How does a small protein grip a surface that mixes an exposed strand edge, oily side chains and scattered charges? Backbone groups need hydrogen-bond partners, nonpolar groups need cover, and charges resist losing their water. That is the problem facing a 63-residue minibinder aimed at a histidine kinase, or possibly one domain of it, from the Bacteroidota/Chlorobiota group. Every structure and effect here is a computed prediction, untested at the bench.

The target sequence: MSAIDRYYQLIQNEKILLTYKGSMDGETISFLVKLVEKSITEAGEKLAIRKKIVNILVESLQNILNYFAEESLDKSLENESFVVVTCTKQEYEITVGNYLSAQRMKTLKKRIDNVNIMSQEDLQKVYLDILENPKVSMSRGAGLGLIDMARRTQNKINYSFSPYDNDYVLFMMGMVINRVKDTVII

The starting binder: MPEIVVKRYGNRYLFDAELEDADGEKYEIWVVVDLRTEKSLREAVELFRKFAESVERKLRRRR

Computed backbone of the complex, before any changes:
């Protein structure tokens, strides 16, 4: 079976700008960021939106890297990490996926749910509080990263957990970036 | 050096590499990316080649 036959549905999806499957480390993140930047720059996307896409991409992929640095999973599970970047007239979406210890699911779900109920005003206040007072109550894993992504996108974070086996679930997270040019967030 | 497959469909390109670890186990990495110019395509292929070589070296030299 040729490579193109295996990926035919992905290649035919005109919304896809980039998709990758494999292990995740610093070189991988650098490689993927360079490819996405080439793609969206050639498409003529505005600088402000390109910066937002890159920031969200780096943060979400760094979460995968940081998780695997803390957890020793089977190499075959680490190699099933993936990212998909899609684009429509209205929005970009960055979806990342990785296997996660089932024990971590409840905590991660709670952190994302807490971020998703915050208003933009709340997100801004919490973001500044953490920056100004790093000793007070720091990140509990990806806390600051999640808050910053929700703040920058102005959208709720989509996520799911799919059972794999007794020890692992497949975690997926989706971040939506609007293409409205008059929206500016620091 | 890993074998690199490059396929084109419109503005989309599949880059695919099959890698081996020290034990001969096969691993695959792949990317689908939308690219609009010949210059960006040439640069992206070179980026992918270097990336695939780096990943394979790490697979073969597991610490």
């Amino acid at each position: 079976m040729s490579a193109i036959d295996r990926y035919y549905q992905l290649i035919q999806n005109e919304k896809i700008l980039l998709t990758y499957k494999g292990s995740m480390d610093g070189e991988t993140i650098s490689f993927l960021v360079k490819l996405v930047e080439k793609s969206i720059t050639e498409a003529g996307e505005k600088l402000a939106i390109r910066k937002k896409i890159v920031n969200i991409l780096v943060e979400s992929l760094q979460n995968i890297l940081n998780y695997f640095a803390e957890e020793s999973l089977d190499k075959s599970l680490e190699n099933e990490s993936f990212v998909v970047v899609t684009c429509t007239k209205q929005e970009y979406e960055i979806t990342v996926g990785n296997y996660l210890s089932a024990q971590r699911m409840k905590t991660l779900k709670k952190r994302i749910d807490n971020v998703n109920i915050m208003s933009q005003e709340d997100l801004q206040k919490v973001y500044l509080d953490i920056l100004e007072n790093p000793k007070v109550s720091m990140s509990r894993g990806a806390g600051l990263g999640l808050i910053d992504m929700a703040r920058r996108t102005q959208n709720k974070i989509n996520y799911s957990f799919s059972p794999y086996d007794n020890d692992y679930v497949l975690f997926m997270m989706g971040m939506v970036i609007n293409r409205v040019k008059d929206t500016v967030i620091i | 050096m890993p074998e690199i497959v490059v396929k084109r469909y419109g503005n989309r390109y599949l880059f695919d590499a099959e890698l081996e670890d020290a034990d001969g186990e096969k691993y695959e990495i792949w990317v689908v990316v939308d690219l609009r110019t010949e210059k960006s395509l040439r640069e992206a292929v070179e980026l992918f080649r270097k990336f695939a070589e780096s990943v394979e070296r790490k697979l073969r030299r597991r610490r």

The binder's third strand pairs with a target strand, while its helix lies against a target helix. Each variant is built on and compared with the reference, meaning the best design so far.

What happens with V31A, which trims a third-strand valine resting against target Y20 and F31? The predicted effect is negative. Alanine still reaches F31 but loses Y20, suggesting that it leaves this space underfilled.

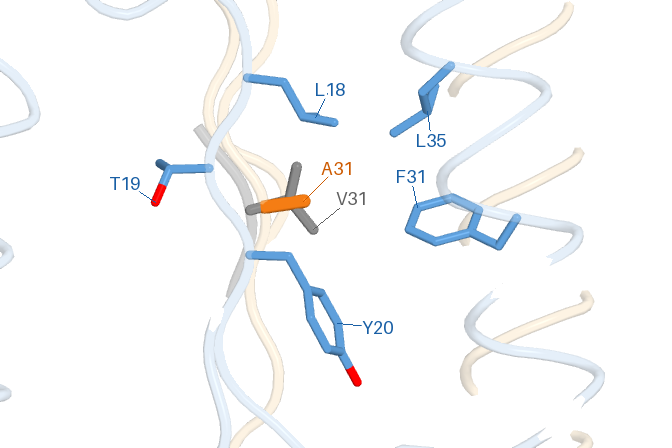
V31A, with the old side chain in gray, the new one in orange, and target residues including Y20 and F31 in blue. Here and below, any dashes link polar atoms that lie close in one sampled model; the discussion ignores those that don't recur across predictions.

How does Y9H fare, replacing a first-strand tyrosine that touches target I11 and Q12? Its predicted effect is positive, and it becomes the reference. Histidine keeps both contacts, while binder R12 rearranges its hydrogen bonds to the target backbone. The smaller ring may let this region settle better.

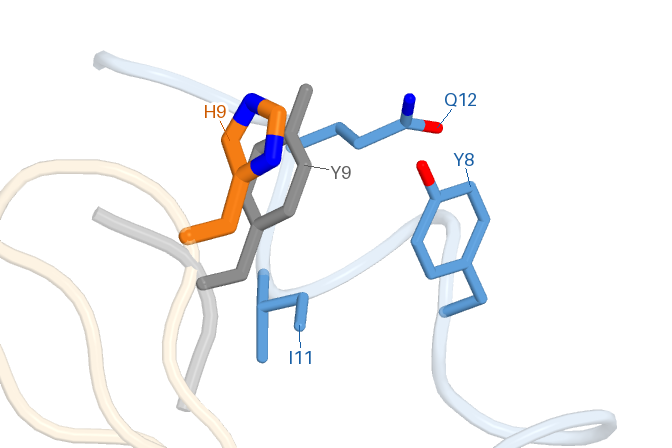
Y9H beside target Y8, I11 and Q12.

What about R36E, reversing the charge of a loop arginine that lies against target E42 and A43? Here the predicted effect is strongly negative. The backbone hydrogen bond to E42 survives, but the A43 contact goes. Placing one carboxylate beside another probably adds repulsion.

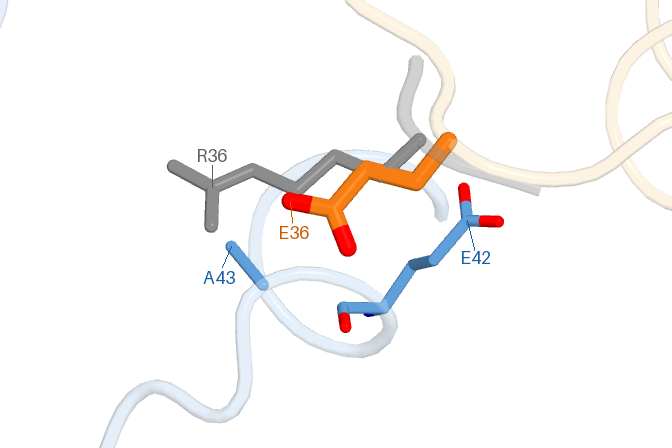
R36E beside target E42 and A43.

On the binder's helix, F51 meets target Y20, T28 and F31, so what does F51M do? The predicted effect is negative. Methionine touches the same three residues, so its contacts offer little explanation, though a flexible chain may cost more to hold in place.

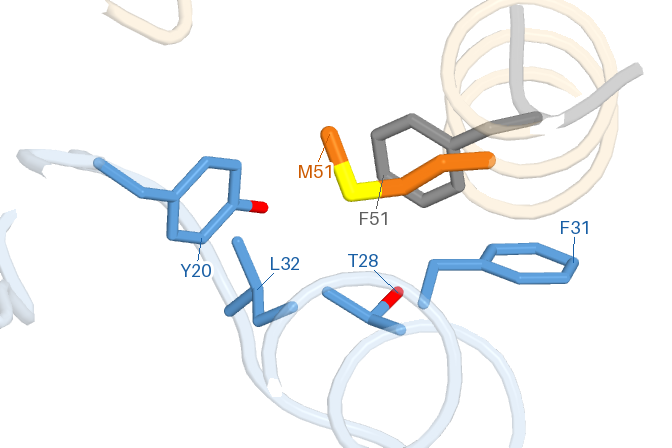
F51M among target Y20, T28, F31 and L32.

What follows from V33K, at a third-strand valine that contacts target L18? The predicted effect is strongly negative, and the binder can no longer be placed reliably on the target. Burying a long, charged side chain in nonpolar surroundings is a plausible cause.

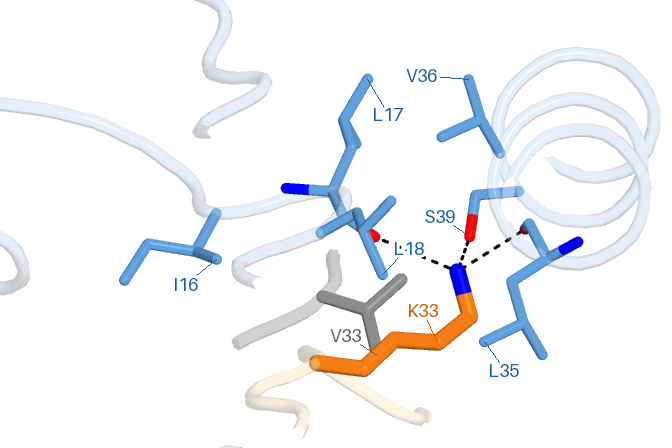
V33K with target L18, L35 and S39 among its neighbors.

How about W30D, replacing a third-strand tryptophan that hydrogen-bonds to target Y7 and covers Y7, L10 and T19? The predicted effect is positive, so W30D joins Y9H in the reference. Aspartate gives up those contacts, but its backbone pairs with that of target K21. Strand pairing may matter more here than a large ring does.

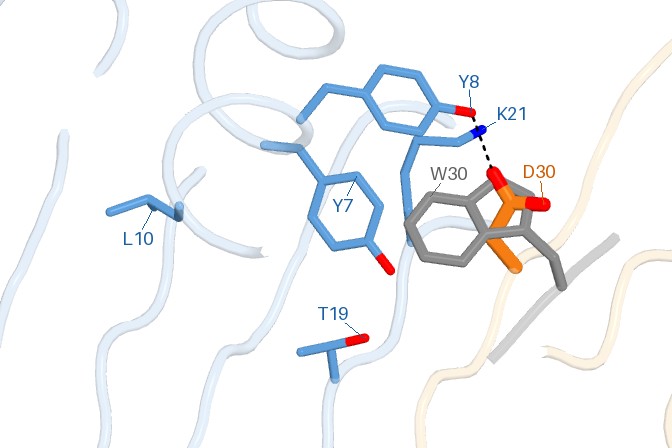
W30D near target Y7, L10, T19 and K21.

What does the pair I29V/L35Y do? Binder I29, on the third strand, only grazes target residues Y20 to S23, and binder L35, in the following loop, brushes target K38 and E42. Together the mutations have a strongly negative predicted effect. The valine meets target Y20, while the tyrosine touches target K38 and S39 and hydrogen-bonds to the backbone of target L35. Extra contacts need not mean a better fit, and neither mutation can be blamed alone.

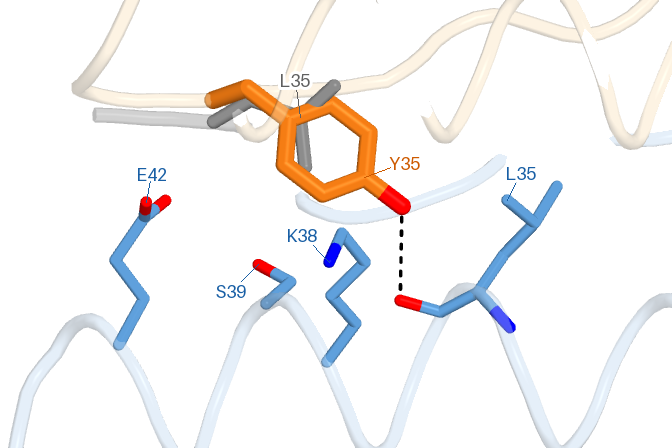
L35Y, from I29V/L35Y, beside target L35, K38, S39 and E42.

And V33L/R36Y, which changes the valine on target L18 and the arginine on target E42 and A43? The predicted effect is strongly negative. Leucine reaches further, adding target L35 and S39, while tyrosine keeps the arginine's contacts. Crowding at position 33 or loss of positive charge at 36 could be responsible, but this variant cannot separate them.

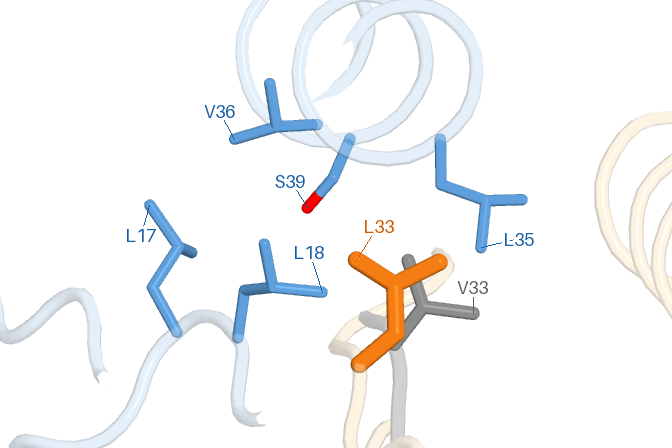
V33L, from V33L/R36Y, near target L18, L35 and S39.

What does F51Y make of the helix ring lying against target Y20, E27, T28 and F31? The predicted effect is about neutral, and the reference keeps phenylalanine. Tyrosine retains those contacts and adds hydrogen bonds to Y20 and T28, which perhaps only repay the cost of stripping water from its hydroxyl.

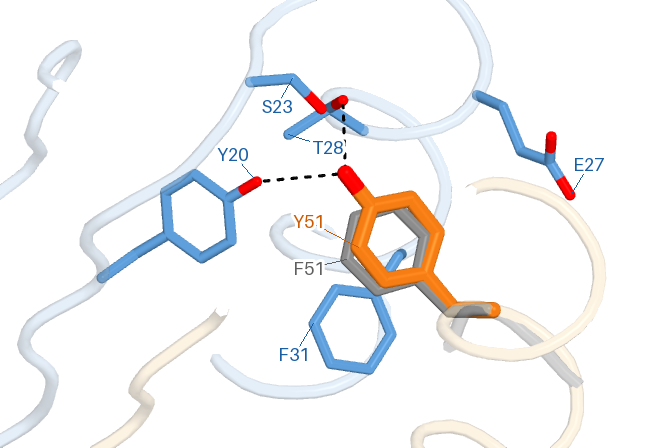
F51Y among target Y20, E27, T28 and F31.

How does the strand respond to V31S, at a valine that now rests on target F31? The predicted effect is strongly negative. Serine touches target Y20 and F31 and hydrogen-bonds to the backbone of target T19. Taken with V31A, this suggests a need for valine's nonpolar bulk and its branched, strand-favoring shape.

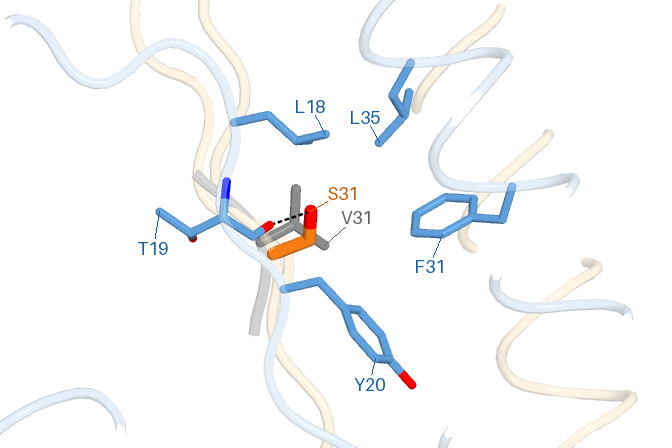
V31S near target T19, Y20 and F31.

What comes of D16I/F51N? Binder D16, on the second strand, has no steady partner, while F51 contacts target Y20, E27, T28 and F31. The predicted effect is positive, and both mutations enter the reference. Isoleucine just skims target A3 and I4, and asparagine hydrogen-bonds to T28 while still touching F31. Elsewhere, binder D21 gains a salt bridge to target K75, and the backbone of binder E28 bonds to target N79. The binder may sit a little differently, though neither mutation can take sole credit.

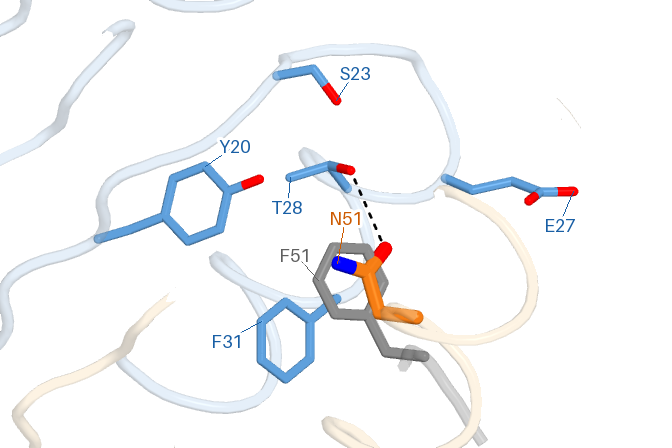
F51N, from D16I/F51N, near target Y20, T28 and F31.

What is the effect of D34L, at a third-strand aspartate that touches target L17 and bonds through its backbone to target L17 and S39? The predicted effect is essentially nil, and aspartate stays. Leucine preserves all these interactions, probably because they rely mostly on the main chain.

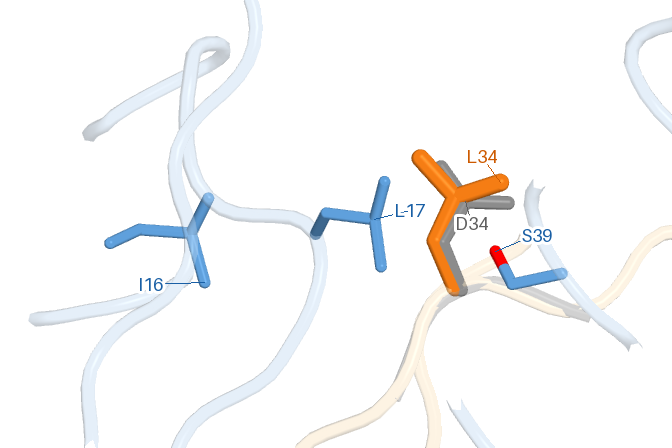
D34L beside target I16, L17 and S39.

How does F48W fare, enlarging a helix ring that leans on target F31? This mutation has a negative predicted effect. Tryptophan still touches F31, but the hydrogen bond between binder S54 and target E27 disappears, hinting that the bulkier ring shifts the helix.

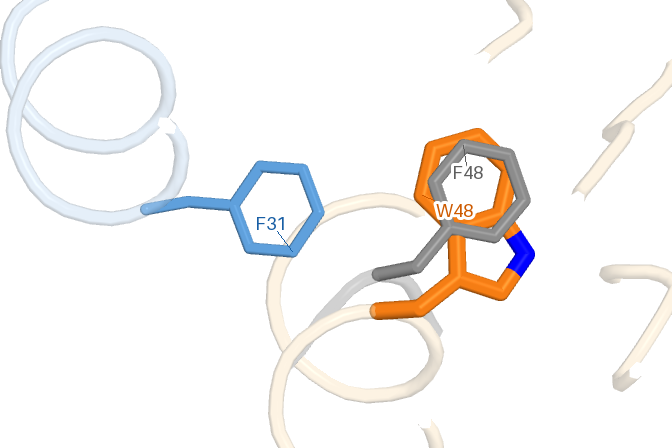
F48W beside target F31.

What about L47F, at the neighboring leucine that contacts target F31 and K34? The predicted effect is negative. Phenylalanine keeps both partners and adds target K38, so the contacts do not explain the decline. A rigid ring may simply fit less comfortably.

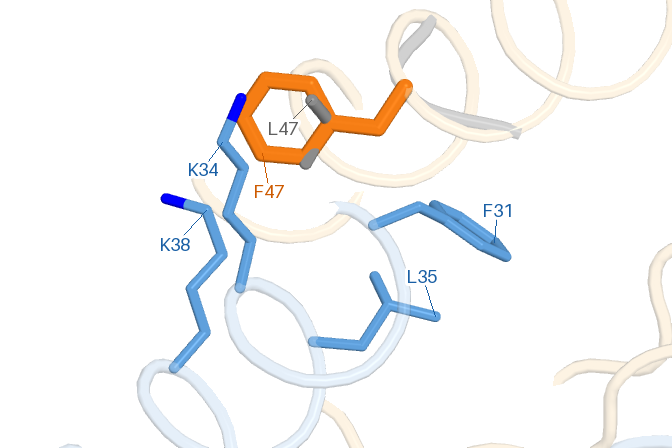
L47F among target F31, K34, L35 and K38.

What does K7E do to a first-strand lysine lying against target I4? The charge reversal has a negative predicted effect. Glutamate still touches I4, and binder D30 gains a hydrogen bond to target Y7, leaving no clear structural reason for the result.

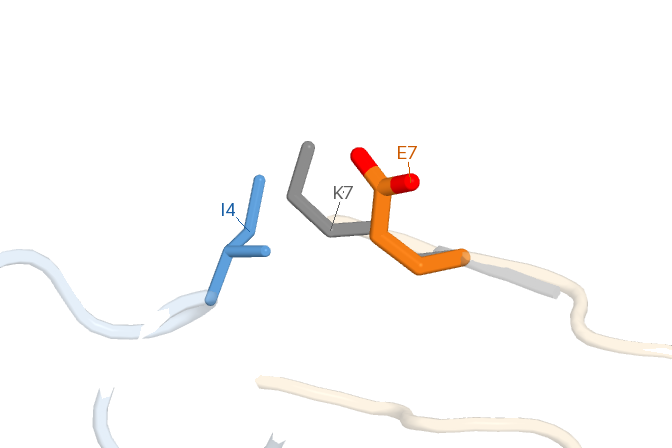
K7E beside target I4.

The best design overall carries Y9H/D16I/W30D/F51N. It has a confidently modelled interface, and the combined predicted effect relative to the start is strongly positive.

Its sequence: MPEIVVKRHGNRYLFIAELEDADGEKYEIDVVVDLRTEKSLREAVELFRKNAESVERKLRRRR

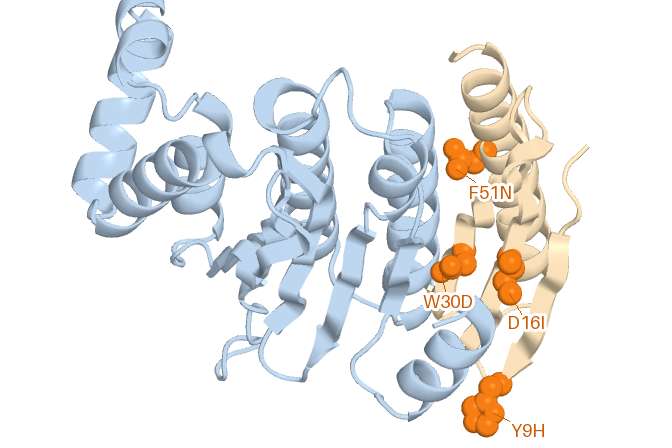
The final complex, with the target in pale blue, the binder in pale orange, and the side chains of Y9H/D16I/W30D/F51N as orange spheres.

For this target, the predictions favor a binder built around strand pairing, with the backbones of binder positions 30, 32 and 34 bonding to target K21, T19 and L17. Position 30 does better with aspartate than tryptophan, and 34 accepts aspartate or leucine. Valine is favored at 31 and 33, facing target F31 and L18. On the binder's helix, leucine at 47 and phenylalanine at 48 suit target F31 better than larger replacements do. Histidine is favored over tyrosine at 9, and asparagine works at 51, at least alongside isoleucine at 16.

Around this core, the best model places binder R36 by target E42, binder E43 by target K38, and binder K58 by target D25 and E27, while binder R12 bonds to the target backbone. Of these, only R36 is probed by mutation. The predictions argue against shrinking position 31, putting lysine at 33 or methionine at 51, and making 7 or 36 acidic. They also disfavor I29V/L35Y and V33L/R36Y, despite the extra contacts those pairs make.